Researcher: One residue stands out on this target: an arginine on a helix, long, positively charged, and able to pair with an acid, accept a hydrogen-bonding partner or lie along a nonpolar side chain. The target is an HTH deoR-type domain-containing protein from the Parcubacteria group, and the binder is a 67-residue minibinder.
Target sequence: MSDIDKKFHEFALKSILFKGRTDWYFCYLKSEKIAHVLLILAERSDIKDREVSYKLAMAAAELPHTFAHFAAGEMDASIVIADIFALLSKVRLATTAGFISKENSPVLLNEYEQLAQRFSLSVHPSPFTSIQDFSVPEIESSENSAERPRLLNNGQRPMEQSLDKGQTKGQVKDINKGHTDRMEKILQFVRNNANSSIKDIASAVKGCSEKTVQRELAVLITQGLIKKVGERRWSVYLAI
Starting binder sequence: SDDEREVDRLIEILRTSKDEDEKDRAAERIVEIVKRTGSRRLYEKVKALPDKNIGPRLVYIYLEITD

Predicted complex (target, then binder):
Amino acid sequence: MSDIDKKFHEFALKSILFKGRTDWYFCYLKSEKIAHVLLILAERSDIKDREVSYKLAMAAAELPHTFAHFAAGEMDASIVIADIFALLSKVRLATTAGFISKENSPVLLNEYEQLAQRFSLSVHPSPFTSIQDFSVPEIESSENSAERPRLLNNGQRPMEQSLDKGQTKGQVKDINKGHTDRMEKILQFVRNNANSSIKDIASAVKGCSEKTVQRELAVLITQGLIKKVGERRWSVYLAI
Amino acid sequence: SDDEREVDRLIEILRTSKDEDEKDRAAERIVEIVKRTGSRRLYEKVKALPDKNIGPRLVYIYLEITD
């Protein structure tokens, strides 16, 4: 496709279909890119696994179609979000079944979780119903909602409330002897807000610069309490 | 070519190094070379990277070099 044809295609998609909504257009493009990556992974898979891997890639390739129909007014945003959740589940199952490596799986999951979060904010700018609350099942998969220590105000402001009142089971505090108060607040924020960036954490924890947050996260990673996913400037953090 | 030799060297780092920072730098450098050259041959070589030892960098590289 020539450069002129690419620019015309982008203009038509952006202006006509997405009605100038740059945020929706980026979600569409990202979904297409992730599907392409899954196609490459399927092409590399062993012959015995290739059919299942292509089925996953084809399921992922349907998501751009869903975004296009949403942008055209033919689907509710909830259908887009449900399809992203379905893909998250399929990636986890493919990882368990060995079709996706344990090293690649967190990166793919993070991409879809970020997509869901960004899309949800584009249509429902409510911090309390974000996909982020659902995307923490790997960390708090057992009884996150049922084990909230306080009913009042817990989760009303996901960033600040999670730091002070989203305390986990006492087991964590016993294991984390020697943590500073700041470090504990960072750990609790990450536990309650999966896929947090350094900027997210620095905004939520008072008195912490991004550099301080980086240093404290490095200690928590060394202690095995937090996992870093993604590359350098795109890194996000998950509680183990 | 010099670029191909450099990509081959960087791929060997990804395959064998025990230093995670060195592997990160190699992955970033591979992406830079493929984007700069626009070489289909280098793109195809990078798509065929071995899985072992690379970790999350494989998906990172694919995300960066894919249109």
How does the starting design use that arginine?

Modeller: It is Arg44 of the target, and four binder residues meet it. Asp51 forms a salt bridge, Tyr62 lies against it and hydrogen-bonds to it, and the backbones of Lys47 and Leu49 each hydrogen-bond to it. Around this, binder Lys47 lies over target Ile40, and Tyr62 also covers Val37, Ile40 and Leu41. Binder Val59 fits among target Asn104, Val107 and Leu108, Leu63 sits against Lys33, Val37 and Glu111, and Thr66 meets His36. No one has measured binding here; the structures and the effects of mutations all come from a structure prediction model. The starting design is the first reference, and a mutation is carried forward only if it outperforms the reference in silico.

Researcher: Take T66A first. Position 66 is in the binder's C-terminal loop, and the mutation removes a hydroxyl and a methyl group. What happens?

Modeller: Predicted affinity is essentially unchanged, so the reference keeps Thr66. Thr66 rests against target His36, and Ala66 still does. The small alanine probably keeps enough nonpolar surface for that one contact.

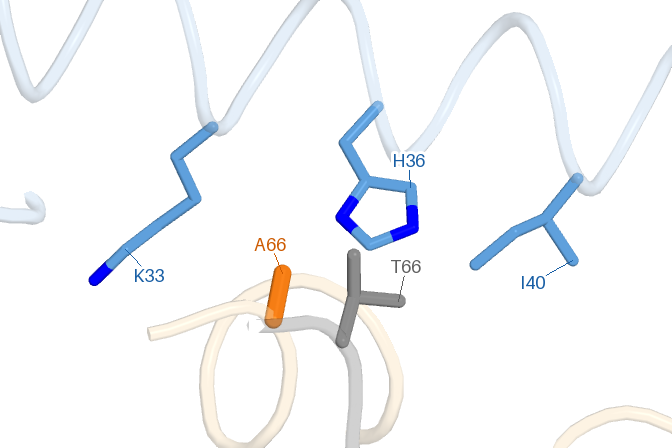
Close-up of T66A with target Lys33, His36 and Ile40; the old side chain is gray, the new one orange and the target's residues blue. In every panel, a dashed line is a polar contact in that particular model; the text follows the consensus of the predictions, so the two can differ.

Researcher: The next trial is D24K, on binder helix 2. It swaps a negative charge for a positive one. Does that matter?

Modeller: Predicted affinity stays level, and the reference is unchanged. Asp24 only grazes target Arg232, and Lys24 has no lasting contact. The binder also shifts: Gly55 gains a backbone hydrogen bond to target Asn104 and Glu64 a salt bridge with Arg233, while Lys47 loses Ile40 and Thr66 loses His36. These gains and losses may offset each other, so the trial says little about charge at position 24 alone.

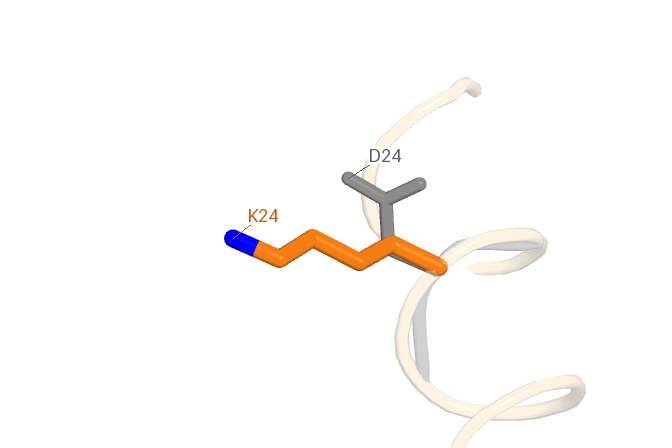
Close-up of D24K with the old binder laid onto the new pose; no target residue is close enough to be drawn.

Researcher: What about V59H, on helix 4? A compact nonpolar side chain becomes a larger, more polar ring.

Modeller: Predicted affinity is lower, and Val59 stays in the reference. Val59 sits against target Asn104, Val107 and Leu108. With His59, the model settles on no placement it trusts, so there are no new contacts to compare. A plausible reason is that a polar ring suits this largely nonpolar patch less well.

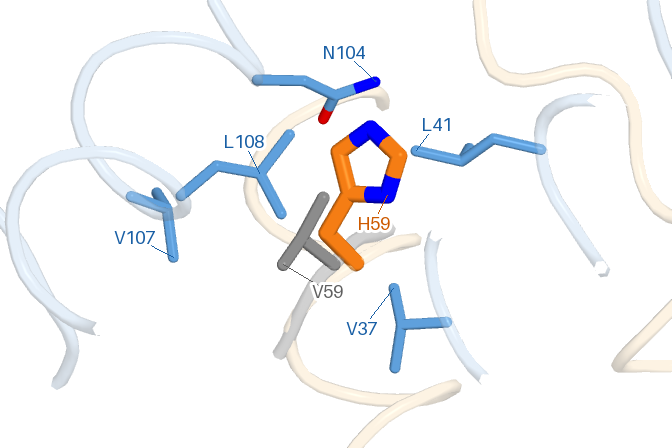
Close-up of V59H, the variant laid onto the earlier design's pose, with target Val37, Leu41, Asn104, Val107 and Leu108.

Researcher: And D51F, in the loop between helices 3 and 4? That trades an acid for a large aromatic.

Modeller: It underperforms the reference in silico, so Asp51 remains. Asp51 makes the salt bridge with target Arg44, and phenylalanine has no charge with which to replace it. The loss of that pairing likely contributes, though the variant's own placement is too uncertain to read.

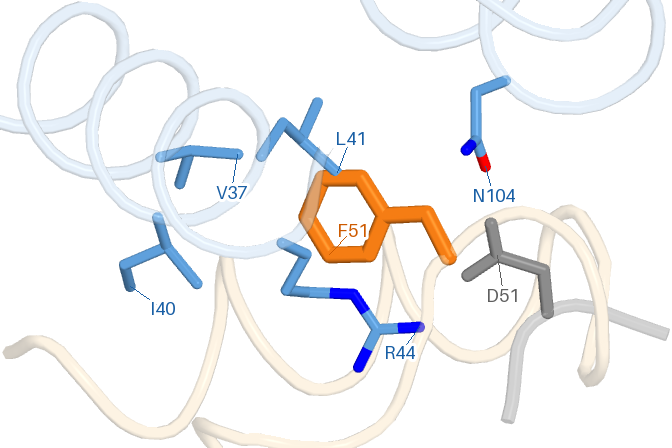
Close-up of D51F, the variant laid onto the earlier design's pose, with target Val37, Ile40, Leu41, Arg44 and Asn104.

Researcher: K47R looks gentler. It is on helix 3, and the positive charge is kept. Is it tolerated?

Modeller: Not according to the model: there is a predicted loss, and the reference keeps Lys47. That lysine lies over target Ile40 while its backbone hydrogen-bonds to Arg44. The arginine variant gives no dependable interface. Since charge is conserved, the larger, differently shaped head group may be the problem, but the contacts cannot confirm it.

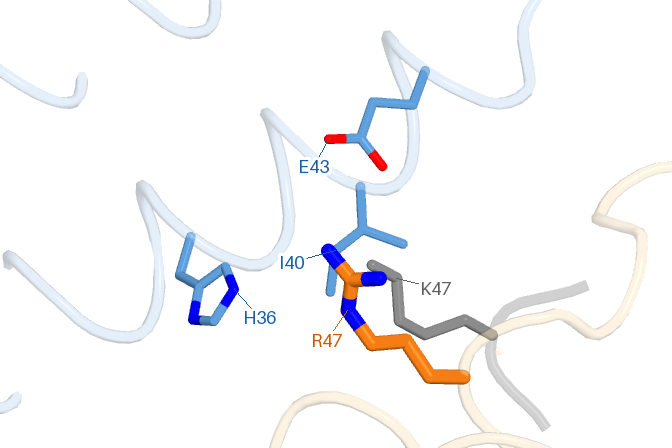
Close-up of K47R with target His36, Ile40 and Glu43.

Researcher: Now P50W, in the same loop as Asp51. Proline gives way to the largest aromatic side chain.

Modeller: The model sees no real change in affinity, and Pro50 stays. Proline is only at the edge of contact with target Arg44. Trp50 covers Val37 and Ile40, and its backbone hydrogen-bonds to Arg44. But the binder moves: Lys47 gives up Ile40, and both Lys47 and Leu49 lose their backbone hydrogen bonds to Arg44. Glu64 gains a salt bridge with Arg233. The new aromatic contacts probably do no more than pay for those lost.

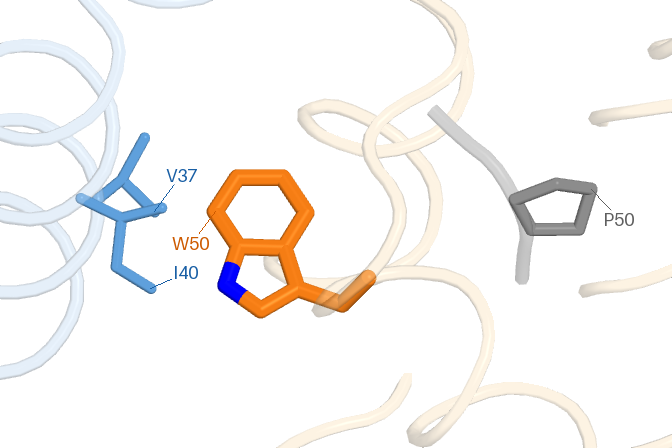
Close-up of P50W with the old binder laid onto the new pose and target Val37 and Ile40.

Researcher: Next is L63V, on helix 4. Both side chains are nonpolar, but valine is shorter.

Modeller: Predicted affinity decreases, so Leu63 is retained. It rests against target Lys33, Val37 and Glu111. Valine offers less nonpolar surface to cover that group, which may explain the loss. The model gives no reliable placement for Val63, so its actual contacts remain unknown.

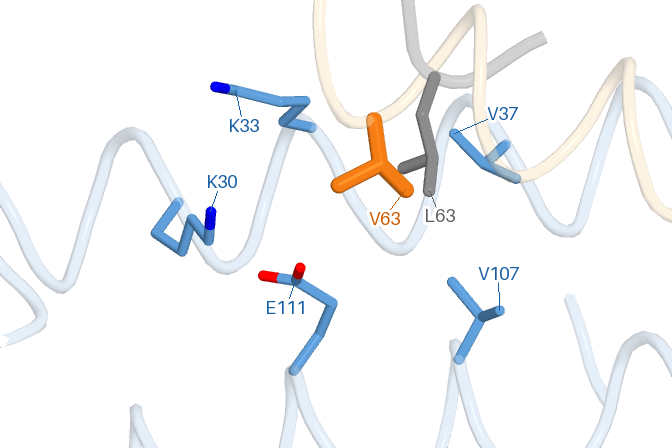
Close-up of L63V with target Lys30, Lys33, Val37, Val107 and Glu111.

Researcher: What does D67F do? This is the binder's last residue, and an acid becomes an aromatic.

Modeller: It performs on a par with the reference, which stays as it is. Asp67 just brushes target Lys6, and Phe67 finds no stable partner. With so little contact on either side of the mutation, a flat result is unsurprising.

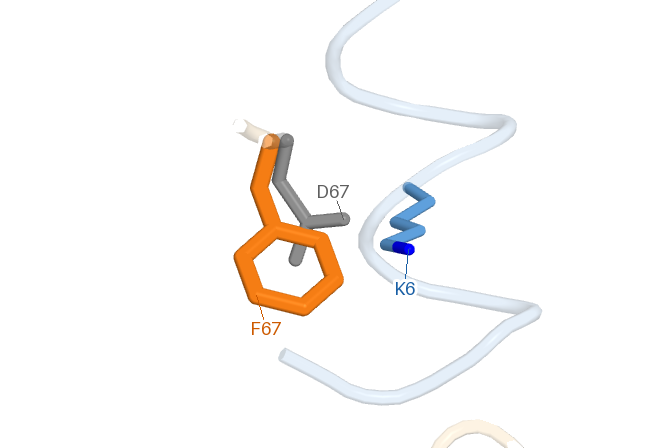
Close-up of D67F with target Lys6.

Researcher: P56H comes next, near the start of helix 4. Proline is replaced by a polar aromatic ring.

Modeller: There is a large predicted gain in affinity, and P56H becomes the new reference. Pro56 only skims target Glu103, Asn104 and Val107. His56 instead sits against Glu231, Arg232 and Trp234 in a target loop. Elsewhere, binder Ala27 now meets Trp234 and Tyr60 meets Val107. A flat aromatic ring that is also polar plausibly suits a site combining a tryptophan with charged neighbours.

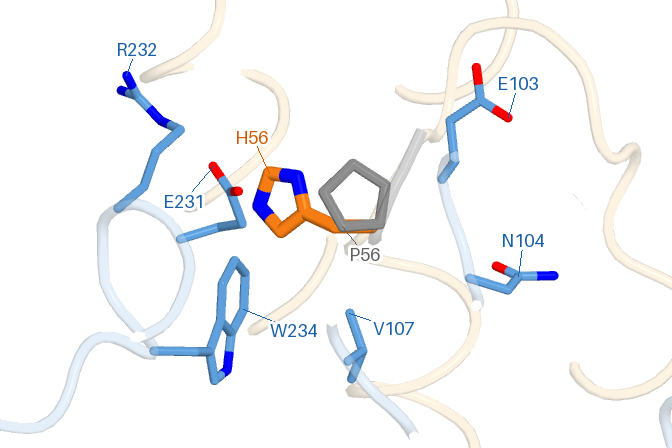
Close-up of P56H with target Glu103, Asn104, Val107, Glu231, Arg232 and Trp234.

Researcher: With His56 in place, position 50 is tried again, this time as P50A. How does the small side chain fare?

Modeller: Predicted affinity is much lower, and the reference keeps Pro50. The proline makes only marginal contact with target Arg44, and the alanine variant has no placement the model supports. The contacts do not explain so large a loss, particularly as P50W held level in the earlier reference.

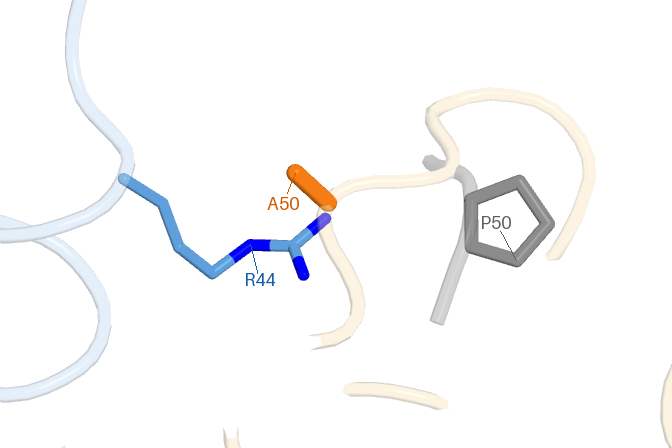
Close-up of P50A, the variant laid onto the earlier design's pose, with target Arg44.

Researcher: Back to the C-terminus with D67N. It removes the charge but keeps the side chain about the same size.

Modeller: This one outperforms the reference in silico, so D67N joins P56H in the new reference. Both Asp67 and Asn67 come only marginally near target Lys33. The one listed gain is next door, where the backbone of Leu63 hydrogen-bonds to Lys33. Why the neutral residue does better is unclear, since an acid near a lysine would ordinarily seem favourable.

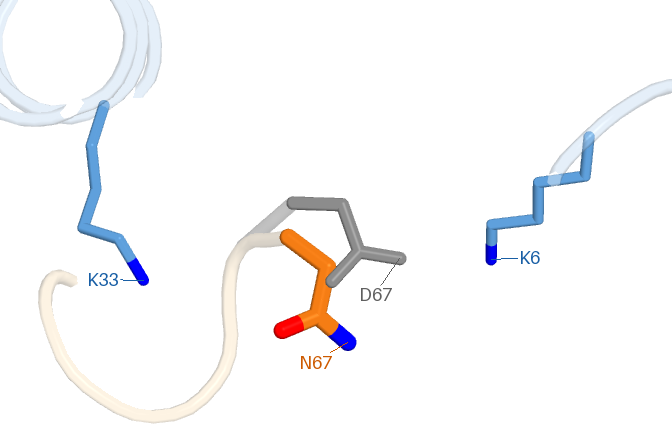
Close-up of D67N with target Lys6 and Lys33.

Researcher: Then T66V, one residue earlier. Threonine and valine have similar shapes, but valine swaps the hydroxyl for a methyl.

Modeller: Predicted affinity is higher again, and T66V is carried forward with P56H and D67N. In the reference, Thr66 hydrogen-bonds to target Lys33 through its backbone and rests against His36. Val66 keeps both and adds side-chain contact with Lys33, although Leu63 loses its backbone hydrogen bond to that lysine. The extra nonpolar surface probably helps by covering the carbon chain of Lys33.

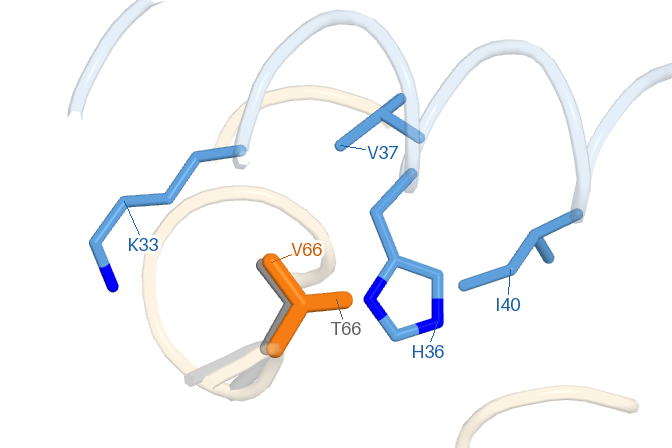
Close-up of T66V with target Lys33, His36, Val37 and Ile40.

Researcher: Position 24 now gets D24Q. Glutamine is polar but uncharged. Does it behave as lysine did?

Modeller: No, predicted affinity drops sharply, and Asp24 stays. In this reference, Asp24 forms a salt bridge with target Arg232 and also touches Arg233 and Trp234. Glutamine cannot supply the negative charge, a likely part of the loss. D24K was tried when Asp24 merely grazed Arg232, so there was less to lose. The glutamine variant itself has no trustworthy placement.

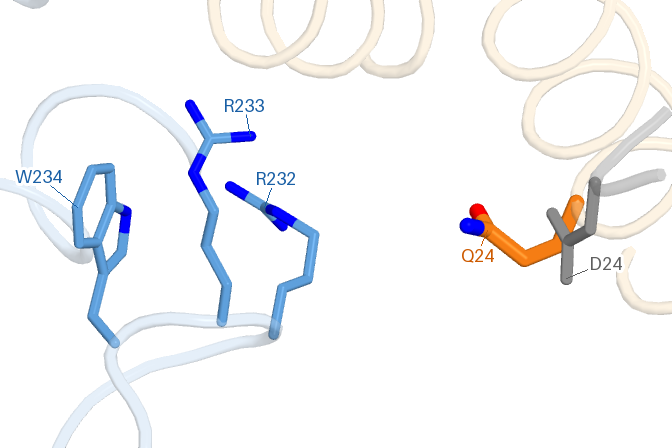
Close-up of D24Q with target Arg232, Arg233 and Trp234.

Researcher: What if position 56 goes back to proline, as H56P, with the other two mutations kept?

Modeller: Predicted affinity falls, and His56 remains in the reference. Its contacts with target Glu231, Arg232 and Trp234 disappear, leaving Pro56 lightly touching Glu103 and Val107. Asp24 also loses its packing against Arg232, and Val66 its backbone hydrogen bond to Lys33. This fits the idea that an aromatic, polar side chain serves this loop better than proline.

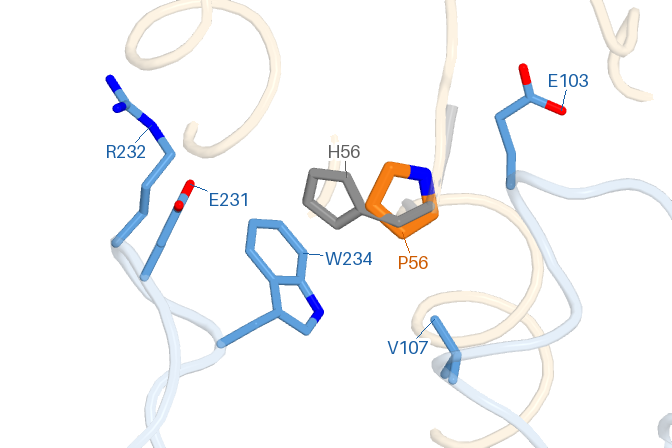
Close-up of H56P with target Glu103, Val107, Glu231, Arg232 and Trp234.

Researcher: V59Y returns to the middle of helix 4, with a much larger aromatic side chain. Is there room?

Modeller: Probably not: the model predicts a large loss, so Val59 is kept. Valine again fits against target Asn104, Val107 and Leu108, while the tyrosine variant has no convincing placement. Both His59 and Tyr59 are bulkier and more polar than valine, and either property could be at fault.

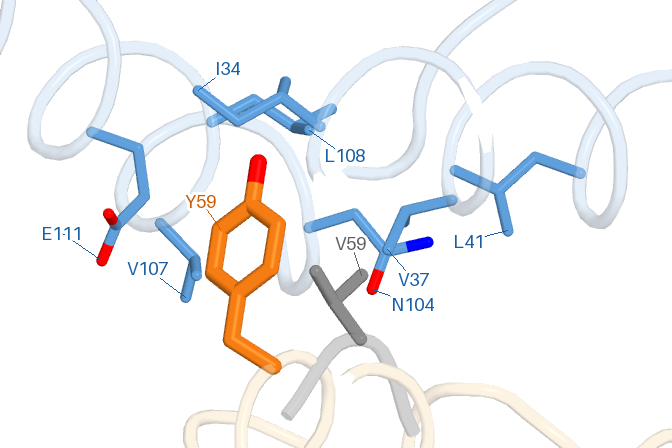
Close-up of V59Y with target Ile34, Val37, Leu41, Asn104, Val107, Leu108 and Glu111.

Researcher: And L49F, in the loop after helix 3? Both residues are nonpolar, but phenylalanine is larger and aromatic.

Modeller: It falls far behind the reference in silico, and Leu49 stays. Leu49 hydrogen-bonds to target Arg44 through its backbone, and Phe49 keeps no lasting contact. Lys47 loses its own backbone hydrogen bond to Arg44. His56 lets go of Arg232 but picks up Val107, which Tyr60 gives up. The larger ring may disturb the loop that presents those backbones.

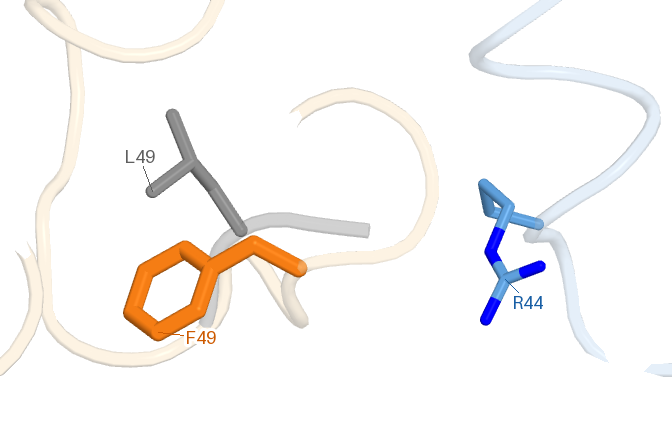
Close-up of L49F with target Arg44.

Researcher: Finally for this stretch, A48L, at the end of helix 3. It enlarges a small nonpolar side chain.

Modeller: Predicted affinity does not move appreciably, and the reference keeps Ala48. Both alanine and leucine have only slight contact with target Arg44. Val66 loses its backbone hydrogen bond to Lys33, yet the prediction holds. The added bulk seems to find little target surface to cover.

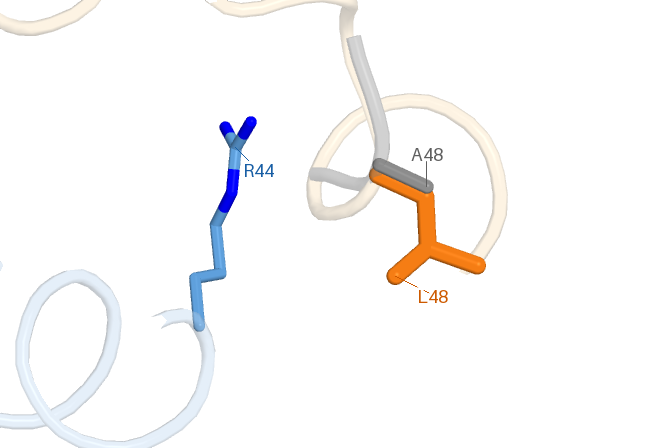
Close-up of A48L with target Arg44.

Researcher: That completes the trials. Which design stands as the overall best?

Modeller: The reference carrying P56H + D67N + T66V, whose predicted affinity is far higher than the starting design's.
Best binder sequence: SDDEREVDRLIEILRTSKDEDEKDRAAERIVEIVKRTGSRRLYEKVKALPDKNIGHRLVYIYLEIVN

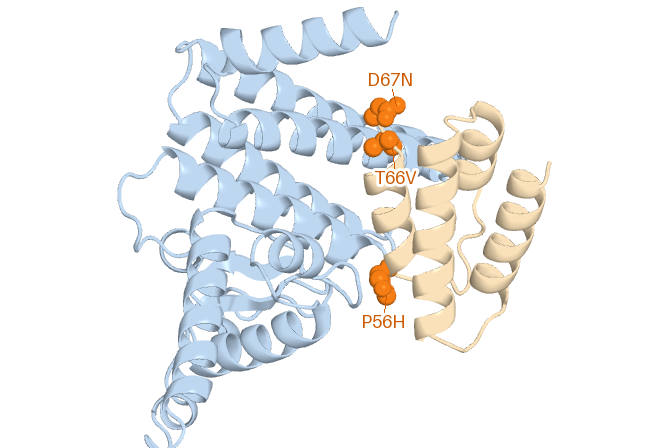
The whole final complex, with the target pale blue, the binder pale orange and the side chains that differ from the start shown as orange spheres.

Researcher: So what does this target want from a binder?

Modeller: The predictions favor covering two neighbouring areas. At the target loop with Arg232, Arg233 and Trp234, they favor histidine at binder position 56: gaining it helps, and reverting it hurts. Acids suit the arginines. Asp24 and Asp21 pair with Arg232 and Glu28 with Arg233, though only position 24 is tested. There, glutamine is costly once the salt bridge exists, while lysine was neutral before it did. Binder Arg57 sits near Arg232 with like charge, an untested possible weakness.

On the helices, keep Val59 compact and nonpolar against Asn104, Val107 and Leu108, and avoid histidine or tyrosine there. Leu63 is favored over the shorter valine beside Lys33, Ile34, Val37 and Glu111. Tyr62 covers Val37, Ile40 and Leu41 and hydrogen-bonds to Arg44, but no trial tests it. Around Arg44, keep Asp51 for its charge, Lys47 rather than arginine, and Leu49 rather than phenylalanine.

At position 66, valine is favored beside Lys33 and His36, while threonine and alanine scarcely differ. Asparagine is favored at 67, for reasons the contacts leave open. Position 48 tolerates leucine without benefit. At 50, avoid alanine; tryptophan is neutral in the starting design, and the difference remains unexplained.